Substitutions in a nanobody against a DUF952 protein

The target is a DUF952 domain-containing protein from Microbacteriaceae: MDEIVCHIAIADDWGMSRKFGEYEVATRGVPWEPGEYIRACDPADVADVVATVYADVRLPLLRIDCSVAGLARHGVEVTRVDGRPRIHGPIPMNPDAVVGERPLTA

The starting nanobody, numbered sequentially along its chain, is: QVQLVESGGGLVRTGGSLRLSCAASGSTLRFYYFKWYRQAPGLQREWIATILRRNRTEYASSVEGRFTGSRENEETVYLYLNNLEPEDTAVYYCEVGLFGTGGTYWGQGTQVTVSS

Predicted structure:
């Protein structure tokens, strides 16, 4: 089975990024920069990340599910530090890499 | 408050060149993309270029090969207009979009007039 990692996106950032073919926000509206990473978590950790990292975000949020293998096929590496996944590059807006998009409740 | 200022328009002869500038300021949020549009009197506004981060650019077919967009920094973009024709006469507008809000902003425009 293909490994899935999750990113929590502000819905408006994700929506704009779909128009441009790739997503380049590291976390909470902060732009990703080359040499940095986009914050990710395992599916089981999504609720905790929302409750902590995004506790003060009042904008609509999405859960974005990414295939690790799909990301790799598009030149985007996923690594882990202390068990936490990191996405190293812009997320391509391709169903090979992005396998789920669903609203999160506040 | 976000402010967006176009400049560099003017009167130029057919075959001439101009450089337009668009400068954004007044936001604590980062500027994501810039777009250039133009509008002749009585016509619909026409998208002509998008300038993304890391100088990714896209162009309308009507201007591709003649116009070149570039991004000097996070806040400033240029549009180089080459081989201008009378049909390029229009007010040129810049749009900026911000990270984190979905907000977009427009400038007042800069007039480009191409004479025979």
């Amino acid at each position: 089975m293909d490994e899935i990692v999750c990113h929590i996106a502000i819905a408006d950032d994700w929506g704009m990024s779909r128009k441009f073919g790739e997503y380049e926000v590291a976390t909470r509206g902060v732009p990703w920069e080359p040499g940095e990473y986009i914050r990710a978590c395992d599916p089981a950790d999504v609720a905790d990340v929302v409750a902590t990292v995004y506790a003060d975000v009042r904008l609509p949020l999405l859960r974005i599910d990414c295939s690790v293998a799909g990301l790799a096929r598009h030149g985007v590496e996923v690594t882990r530090v202390d068990g936490r996944p990191r996405i190293h590059g812009p997320i391509p807006m391709n169903p090979d890499a992005v396998v789920g998009e669903r609203p999160l409740t506040a | 408050q976000v402010q967006l200022v176009e400049s560099g328009g003017g009167l130029v002869r057919t075959g001439g060149s101009l450089r337009l500038s668009c400068a954004a300021s007044g936001s604590t949020l980062r500027f994501y993309y810039f777009k250039w549009y133009r509008q002749a009197p009585g016509l619909q506004r026409e998208w002509i270029a998008t300038i993304l981060r890391r100088n990714r650019t896209e162009y309308a077919s009507s201007v591709e090969g003649r116009f070149t967009g570039s991004r000097e920094n996070e806040e400033t973009v240029y549009l180089y207009l080459n081989n201008l024709e009378p049909e390029d006469t229009a007010v040129y507008y810049c749009e900026v979009g911000l990270f984190g809000t979905g907000g977009t902003y427009w400038g007042q425009g800069t007039q480009v007039t191409v004479s025979s």

All structures and effects described here are computed by a model and remain unverified by measurement.

1. What do R56M and G100I do to the starting design? In CDR2, R56 lies against target E22, forms a salt bridge with it and hydrogen-bonds to the backbone of target F20. In CDR3, the backbone of G100 hydrogen-bonds to target D13. The mutant is strongly disfavored by the calculation and has no reliable placement. Methionine cannot form the salt bridge, and isoleucine may crowd the backbone contact; either could be responsible.

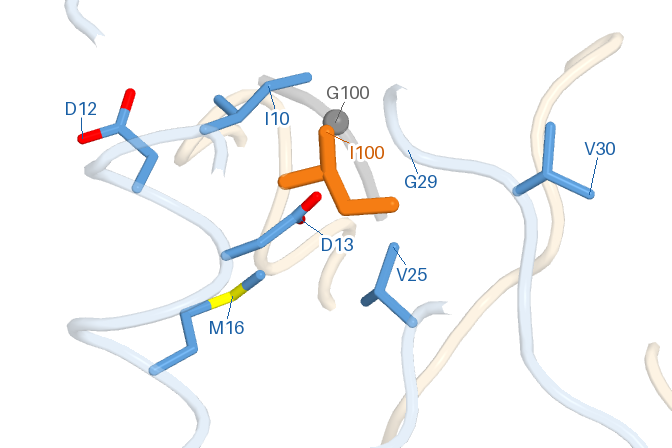
G100I laid onto the starting pose near target D13 and M16, with the old side chain gray, the new one orange and target residues blue. In every panel, a dashed line is a polar contact in that particular model; the discussion ignores those that don't recur across predictions.

2. How do Y32R, L52Y and G102K fare? Y32 in CDR1 rests on target M16, F20 and E24 and hydrogen-bonds to S17. L52 in CDR2 meets target F20, while G102 in CDR3 grazes target D12 and M16. Predicted affinity decreases sharply, and no dependable pose emerges. A charge or a larger ring may fit poorly beside the nonpolar M16 and F20.

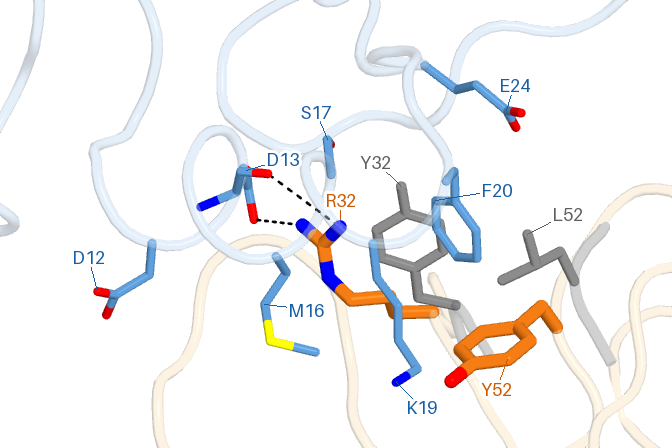
Y32R and L52Y with target M16, S17, F20 and E24.

3. What follows from R56V with T101R? R56 holds target E22 and the F20 backbone, whereas T101 in CDR3 only brushes target D12. This mutant comes out far behind in the prediction, without a convincing pose. Valine lacks arginine's reach and charge, a plausible cause, although T101R may contribute.

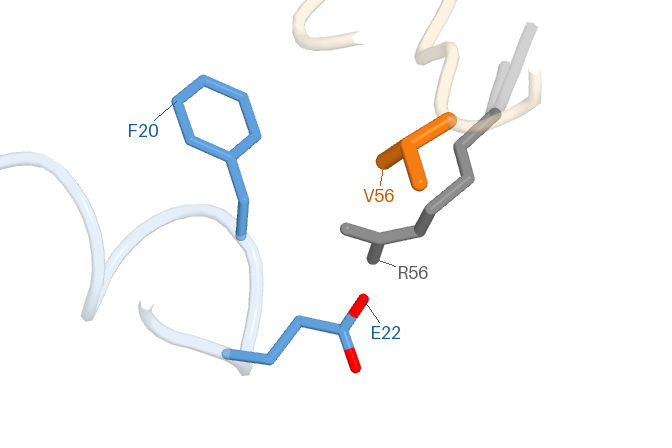
R56V with target F20 and E22.

4. Does G102R matter alone, given that the glycine only skims target D12 and M16? It is predicted to be neutral, so the starting design remains the current lead. The arginine lies against target D12 and makes a salt bridge. Perhaps the cost of shedding water and ordering a long side chain cancels that attraction.

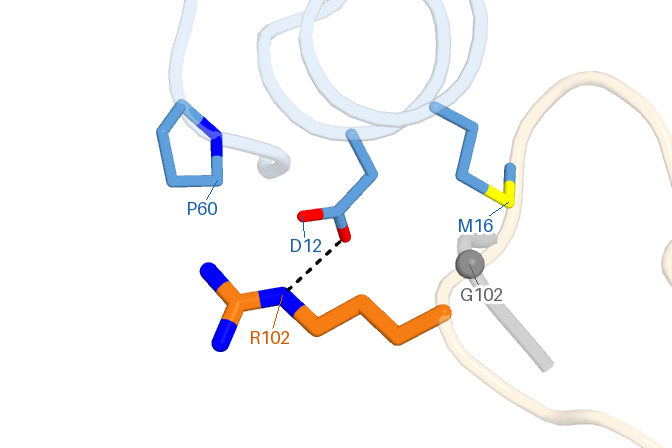
G102R with target D12, M16 and P60.

5. What happens when Y32M removes the ring touching target M16, F20 and E24, along with its hydrogen bond to S17? Predicted affinity increases, and this mutant becomes the current lead. M32 settles against target D13 and M16. A flexible side chain may fit this helix more comfortably, and the hydrogen bond appears dispensable.

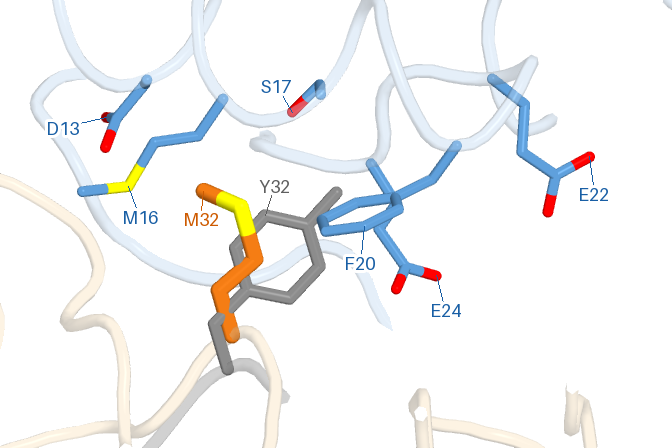
Y32M with target D13, M16, S17 and F20.

6. How does the current lead respond to M32F with G102R? M32 sits on target D13 and M16, and G102 is just within reach of target D12 and M16. The pair is computed to be unfavorable. F32 keeps methionine's partners, R102 pairs with target D12 and touches L59 and P60, and binder F99 gains target G29. These contacts do not explain the decline. G102R was neutral earlier, which casts some suspicion on phenylalanine in this setting.

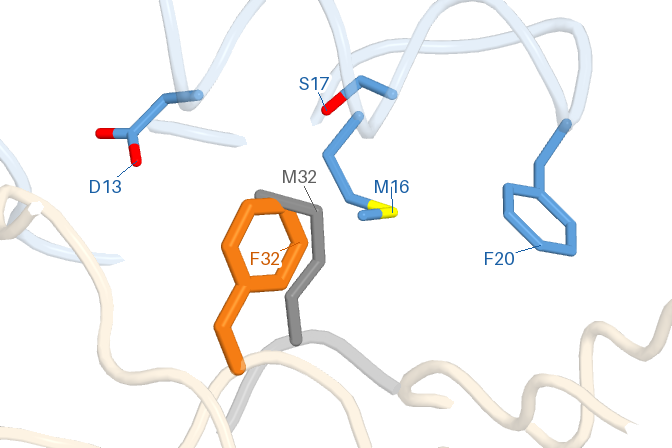
M32F with target D13, M16, S17 and F20.

7. What is the effect of R56K and L98I? R56 engages target E22 and the F20 backbone, while L98 in CDR3 lightly touches target D13 and M16. The mutant is predicted to be strongly deleterious. K56 forms salt bridges with target E22 and E24 but loses the backbone bond, and I98 grazes only D13. Binder R53 no longer rests on target E24, and binder R54 loses its salt bridge to target E22. Charge alone may not replace arginine's branched, hydrogen-bonding tip, though L98I confounds the comparison.

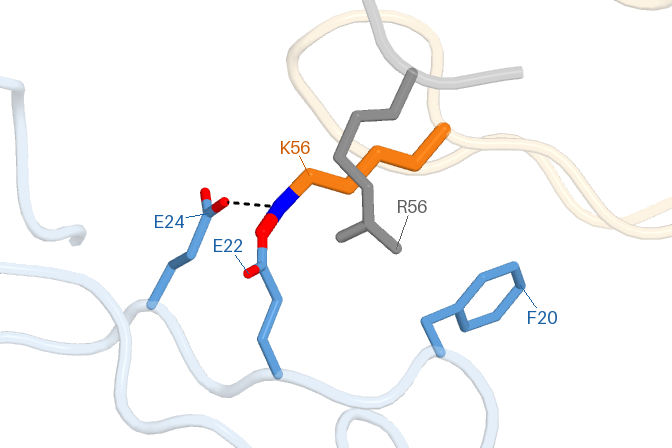
R56K with target F20, E22 and E24.

8. Where do K35F, T101S and G102R take the design? K35 in CDR1 lies on target F20, T101 brushes target D12 and L59, and G102 skims target D12 and M16. The combination is favored by the calculation and becomes the current lead. F35 meets target K19, R102 meets target P60, and S101 stays peripheral. Target K19 also bonds with binder Y33 and E95, and binder M32 reaches target F20, although the CDR2 arginines lose some contacts. Removing a positive charge near K19 may help, but no substitution can be credited alone.

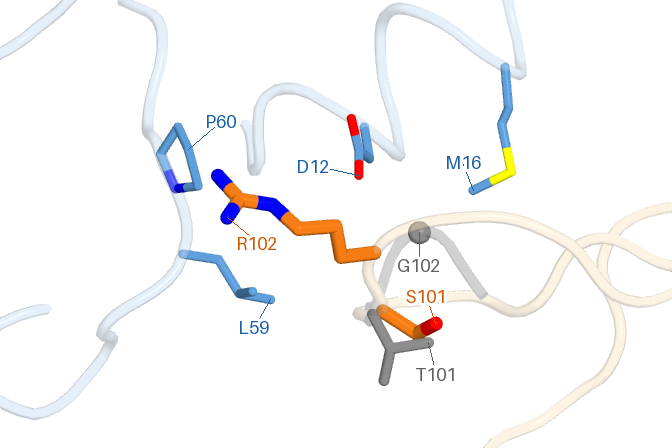
G102R and T101S with target D12, M16, L59 and P60.

9. What about E58A, G97K and L98I? All replace residues with marginal contacts: E58 in CDR2 with target F20, G97 in CDR3 with target M16, and L98 with target D13 and M16. The mutant comes out ahead in the prediction and is carried forward. K97 forms salt bridges with target D12 and D13 and lies along M16, while A58 and I98 contribute little contact. Binder F35 and T50 now cover target F20, with F35 also on M16; binder M32 leaves F20, and binder Y33 and F35 leave target K19. Lysine's match to the aspartates is the likeliest, though unisolated, explanation.

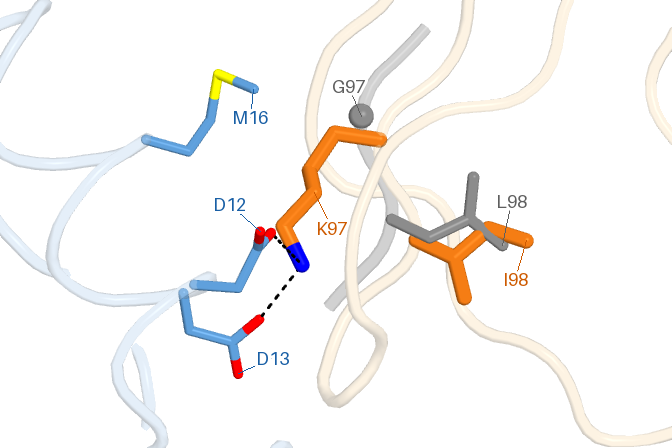
G97K and L98I with target D12, D13 and M16.

10. How do R30I, K97M and S101V compare with the current lead? R30 in CDR1 touches target P31 and pairs with E33, K97 pairs with target D12 and D13, and S101 grazes those aspartates and target L59. Predicted affinity decreases greatly, and the pose becomes uncertain. Removing positive charges that face acidic residues probably costs more than nonpolar replacements can return.

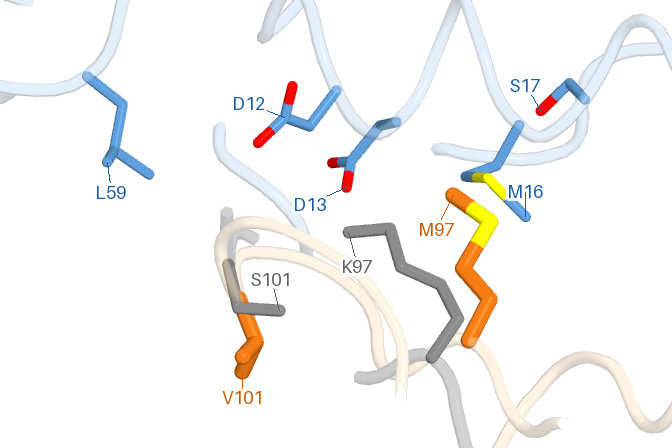
K97M and S101V with target D12, D13, M16 and L59.

11. What does S101R do where serine only brushes target D12, D13 and L59? The calculation finds it about equal, and the current lead stands. R101 stays just as peripheral, apparently gaining nothing from the nearby acids. Meanwhile CDR1 trades contacts: R30 releases target P31 and E33, M32 leaves target D13, and F31 settles on target E24, V25 and P31.

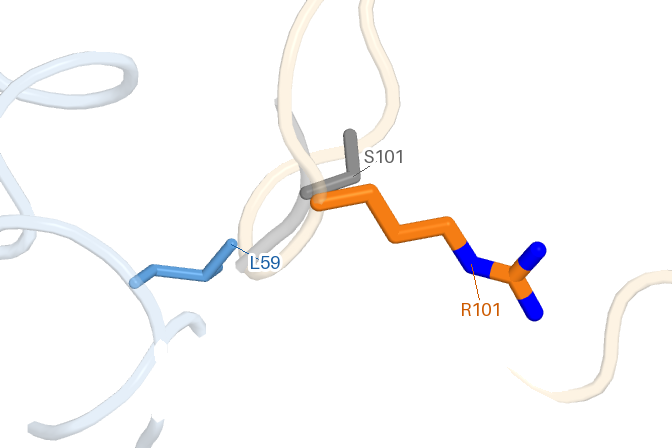
S101R with target L59.

12. What comes of Y33N and L52H? Y33 in CDR1 covers target M16 and F20, and L52 also rests on target F20. The pair is computed to be highly unfavorable, with no trustworthy pose. Both replacements are more polar and probably cover this hydrophobic patch poorly.

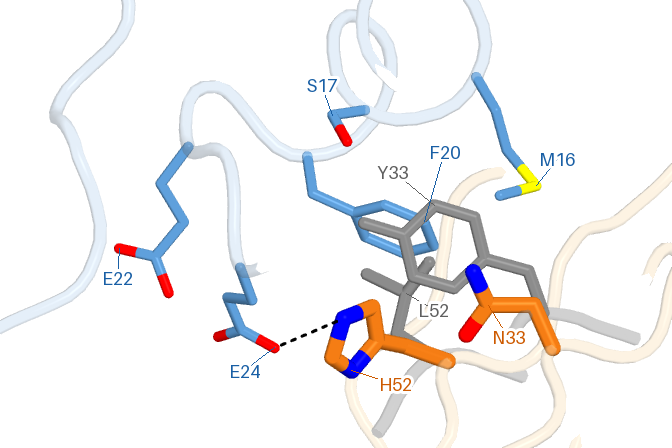
Y33N and L52H with target M16, S17 and F20.

13. How does the calculation treat F35G, I98L and F99P? F35 lies on target M16 and F20, I98 grazes target D13, and F99 in CDR3 rests on target V25 and P31. The mutant is heavily disfavored. G35 makes no lasting contact, L98 stays marginal, and P99 keeps target V25 and P31 while adding G29. Binder M32 gains target V25, but binder R53 loses its bonds to target E24 and the W32 backbone. Those losses and the missing ring at position 35 could account for the drop.

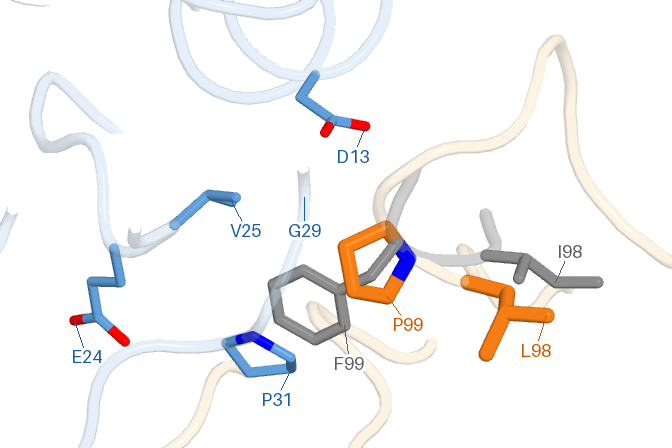
F99P and I98L with target D13, V25, G29 and P31.

14. And F35V, T50S and F99D? F35 and the CDR2 residue T50 share target F20, F35 also meets M16, and F99 covers target V25 and P31. This mutant falls far behind in the prediction and cannot be placed reliably. Each substitution removes nonpolar surface, and the aspartate would bring negative charge to an already acidic face.

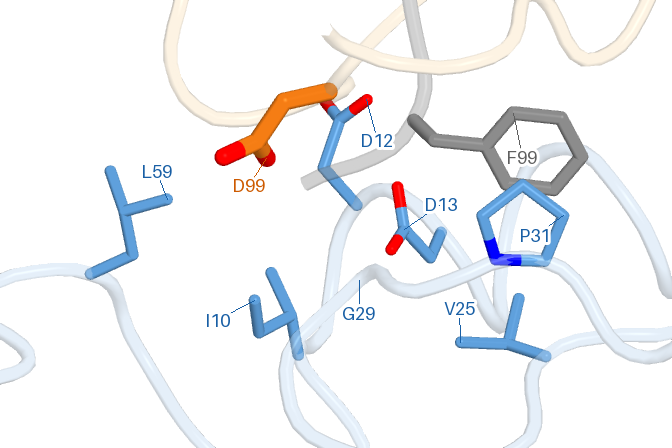
F99D laid onto the current lead's pose near target D13, V25 and P31.

15. What results from M32F with R102E? M32 contacts target D13 and M16, and R102 lies on target P60. The pair is predicted to be beneficial and becomes the current lead. F32 has no persistent target contact, while E102 touches target L59 and D12 despite sharing the latter's charge. Binder F31 takes up target E24, V25 and P31, as R30 lets go of target P31 and E33, and binder Y33 leaves target M16. The contacts do not readily explain the gain, since a similar CDR1 shift accompanied the neutral S101R.

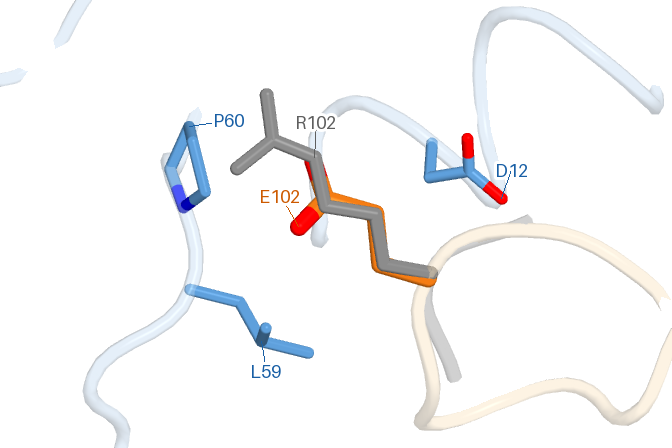
R102E with target D12, L59 and P60.

16. What do L52F and S101T change? L52 rests on target F20, and S101 skims target I10, D12, D13 and L59. Predicted affinity decreases steeply. F52 still touches target F20 and T101 remains peripheral, but binder R53 loses target P31, R54 loses target W32, and R56 loses its bond to the target F20 backbone. The larger ring may displace CDR2.

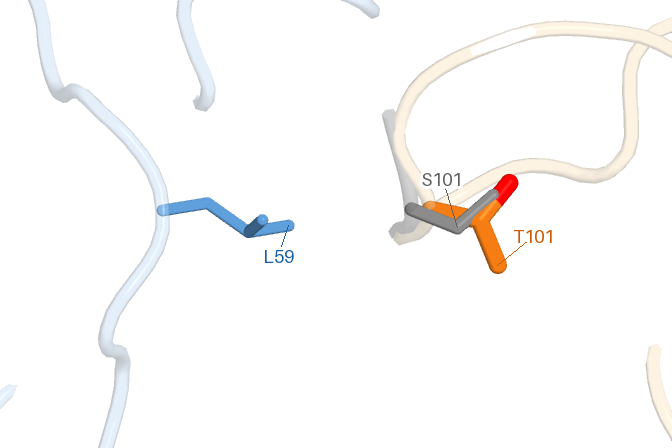
S101T with target L59.

17. How do F31Y and L52I perform? F31 spans target E24, V25 and P31, and L52 meets target F20. The mutant is predicted to be strongly deleterious. Y31 retains only target P31, while I52 stays on target F20. Binder Y33 loses a hydrogen bond to target E24 and R54 loses target W32, though E102 no longer sits close to target D12. An added hydroxyl or altered branching may upset a close fit.

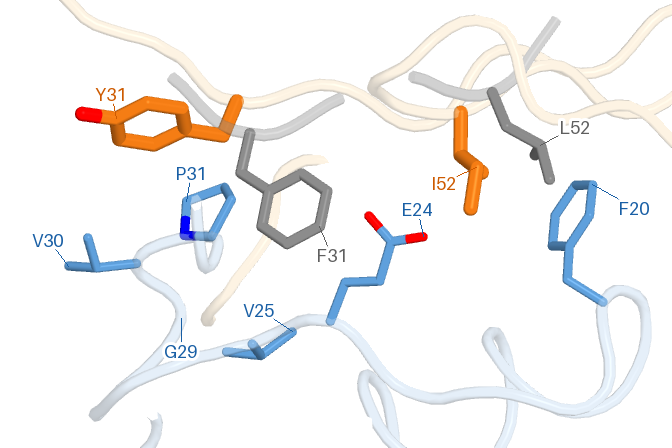
F31Y and L52I with target F20, E24, V25 and P31.

The best design overall is mutant 15, which carries Y32F, K35F, E58A, G97K, L98I, T101S and G102E. It comes out far ahead of the start in the prediction, with a confidently modelled interface.

Its sequence is: QVQLVESGGGLVRTGGSLRLSCAASGSTLRFFYFFWYRQAPGLQREWIATILRRNRTAYASSVEGRFTGSRENEETVYLYLNNLEPEDTAVYYCEVKIFGSEGTYWGQGTQVTVSS

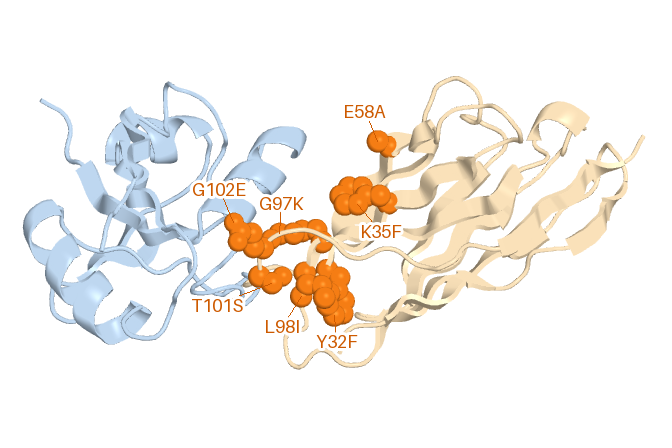
The final complex, with the target pale blue, the binder pale orange and side chains that differ from the start as orange spheres.

The predictions favor nonpolar cover flanked by positive charge. Binder Y33, F35, T50 and L52 surround target F20, while F31 and F99 extend aromatic cover across target V25, P31 and M16. Binder R53, R54 and R56 meet the target's acidic loop residues E22, E24 and E33, with R53 and R56 also bonding to target backbone. Across the interface, binder K97 pairs with target D12 and D13, aided by backbone hydrogen bonds from G100 and G103.

The calculation disfavors mutants that replace R56 or L52, shrink the aromatic side chains at 33, 35 and 99, or remove the charge at 97, although all were tested alongside other substitutions. Extra arginine at 101 or 102 brings no predicted benefit alone, and the preferred residue at 32 appears to depend on its surroundings. Positive charge seems most useful where it is held against the target's acids beside well-fitted hydrophobic contacts.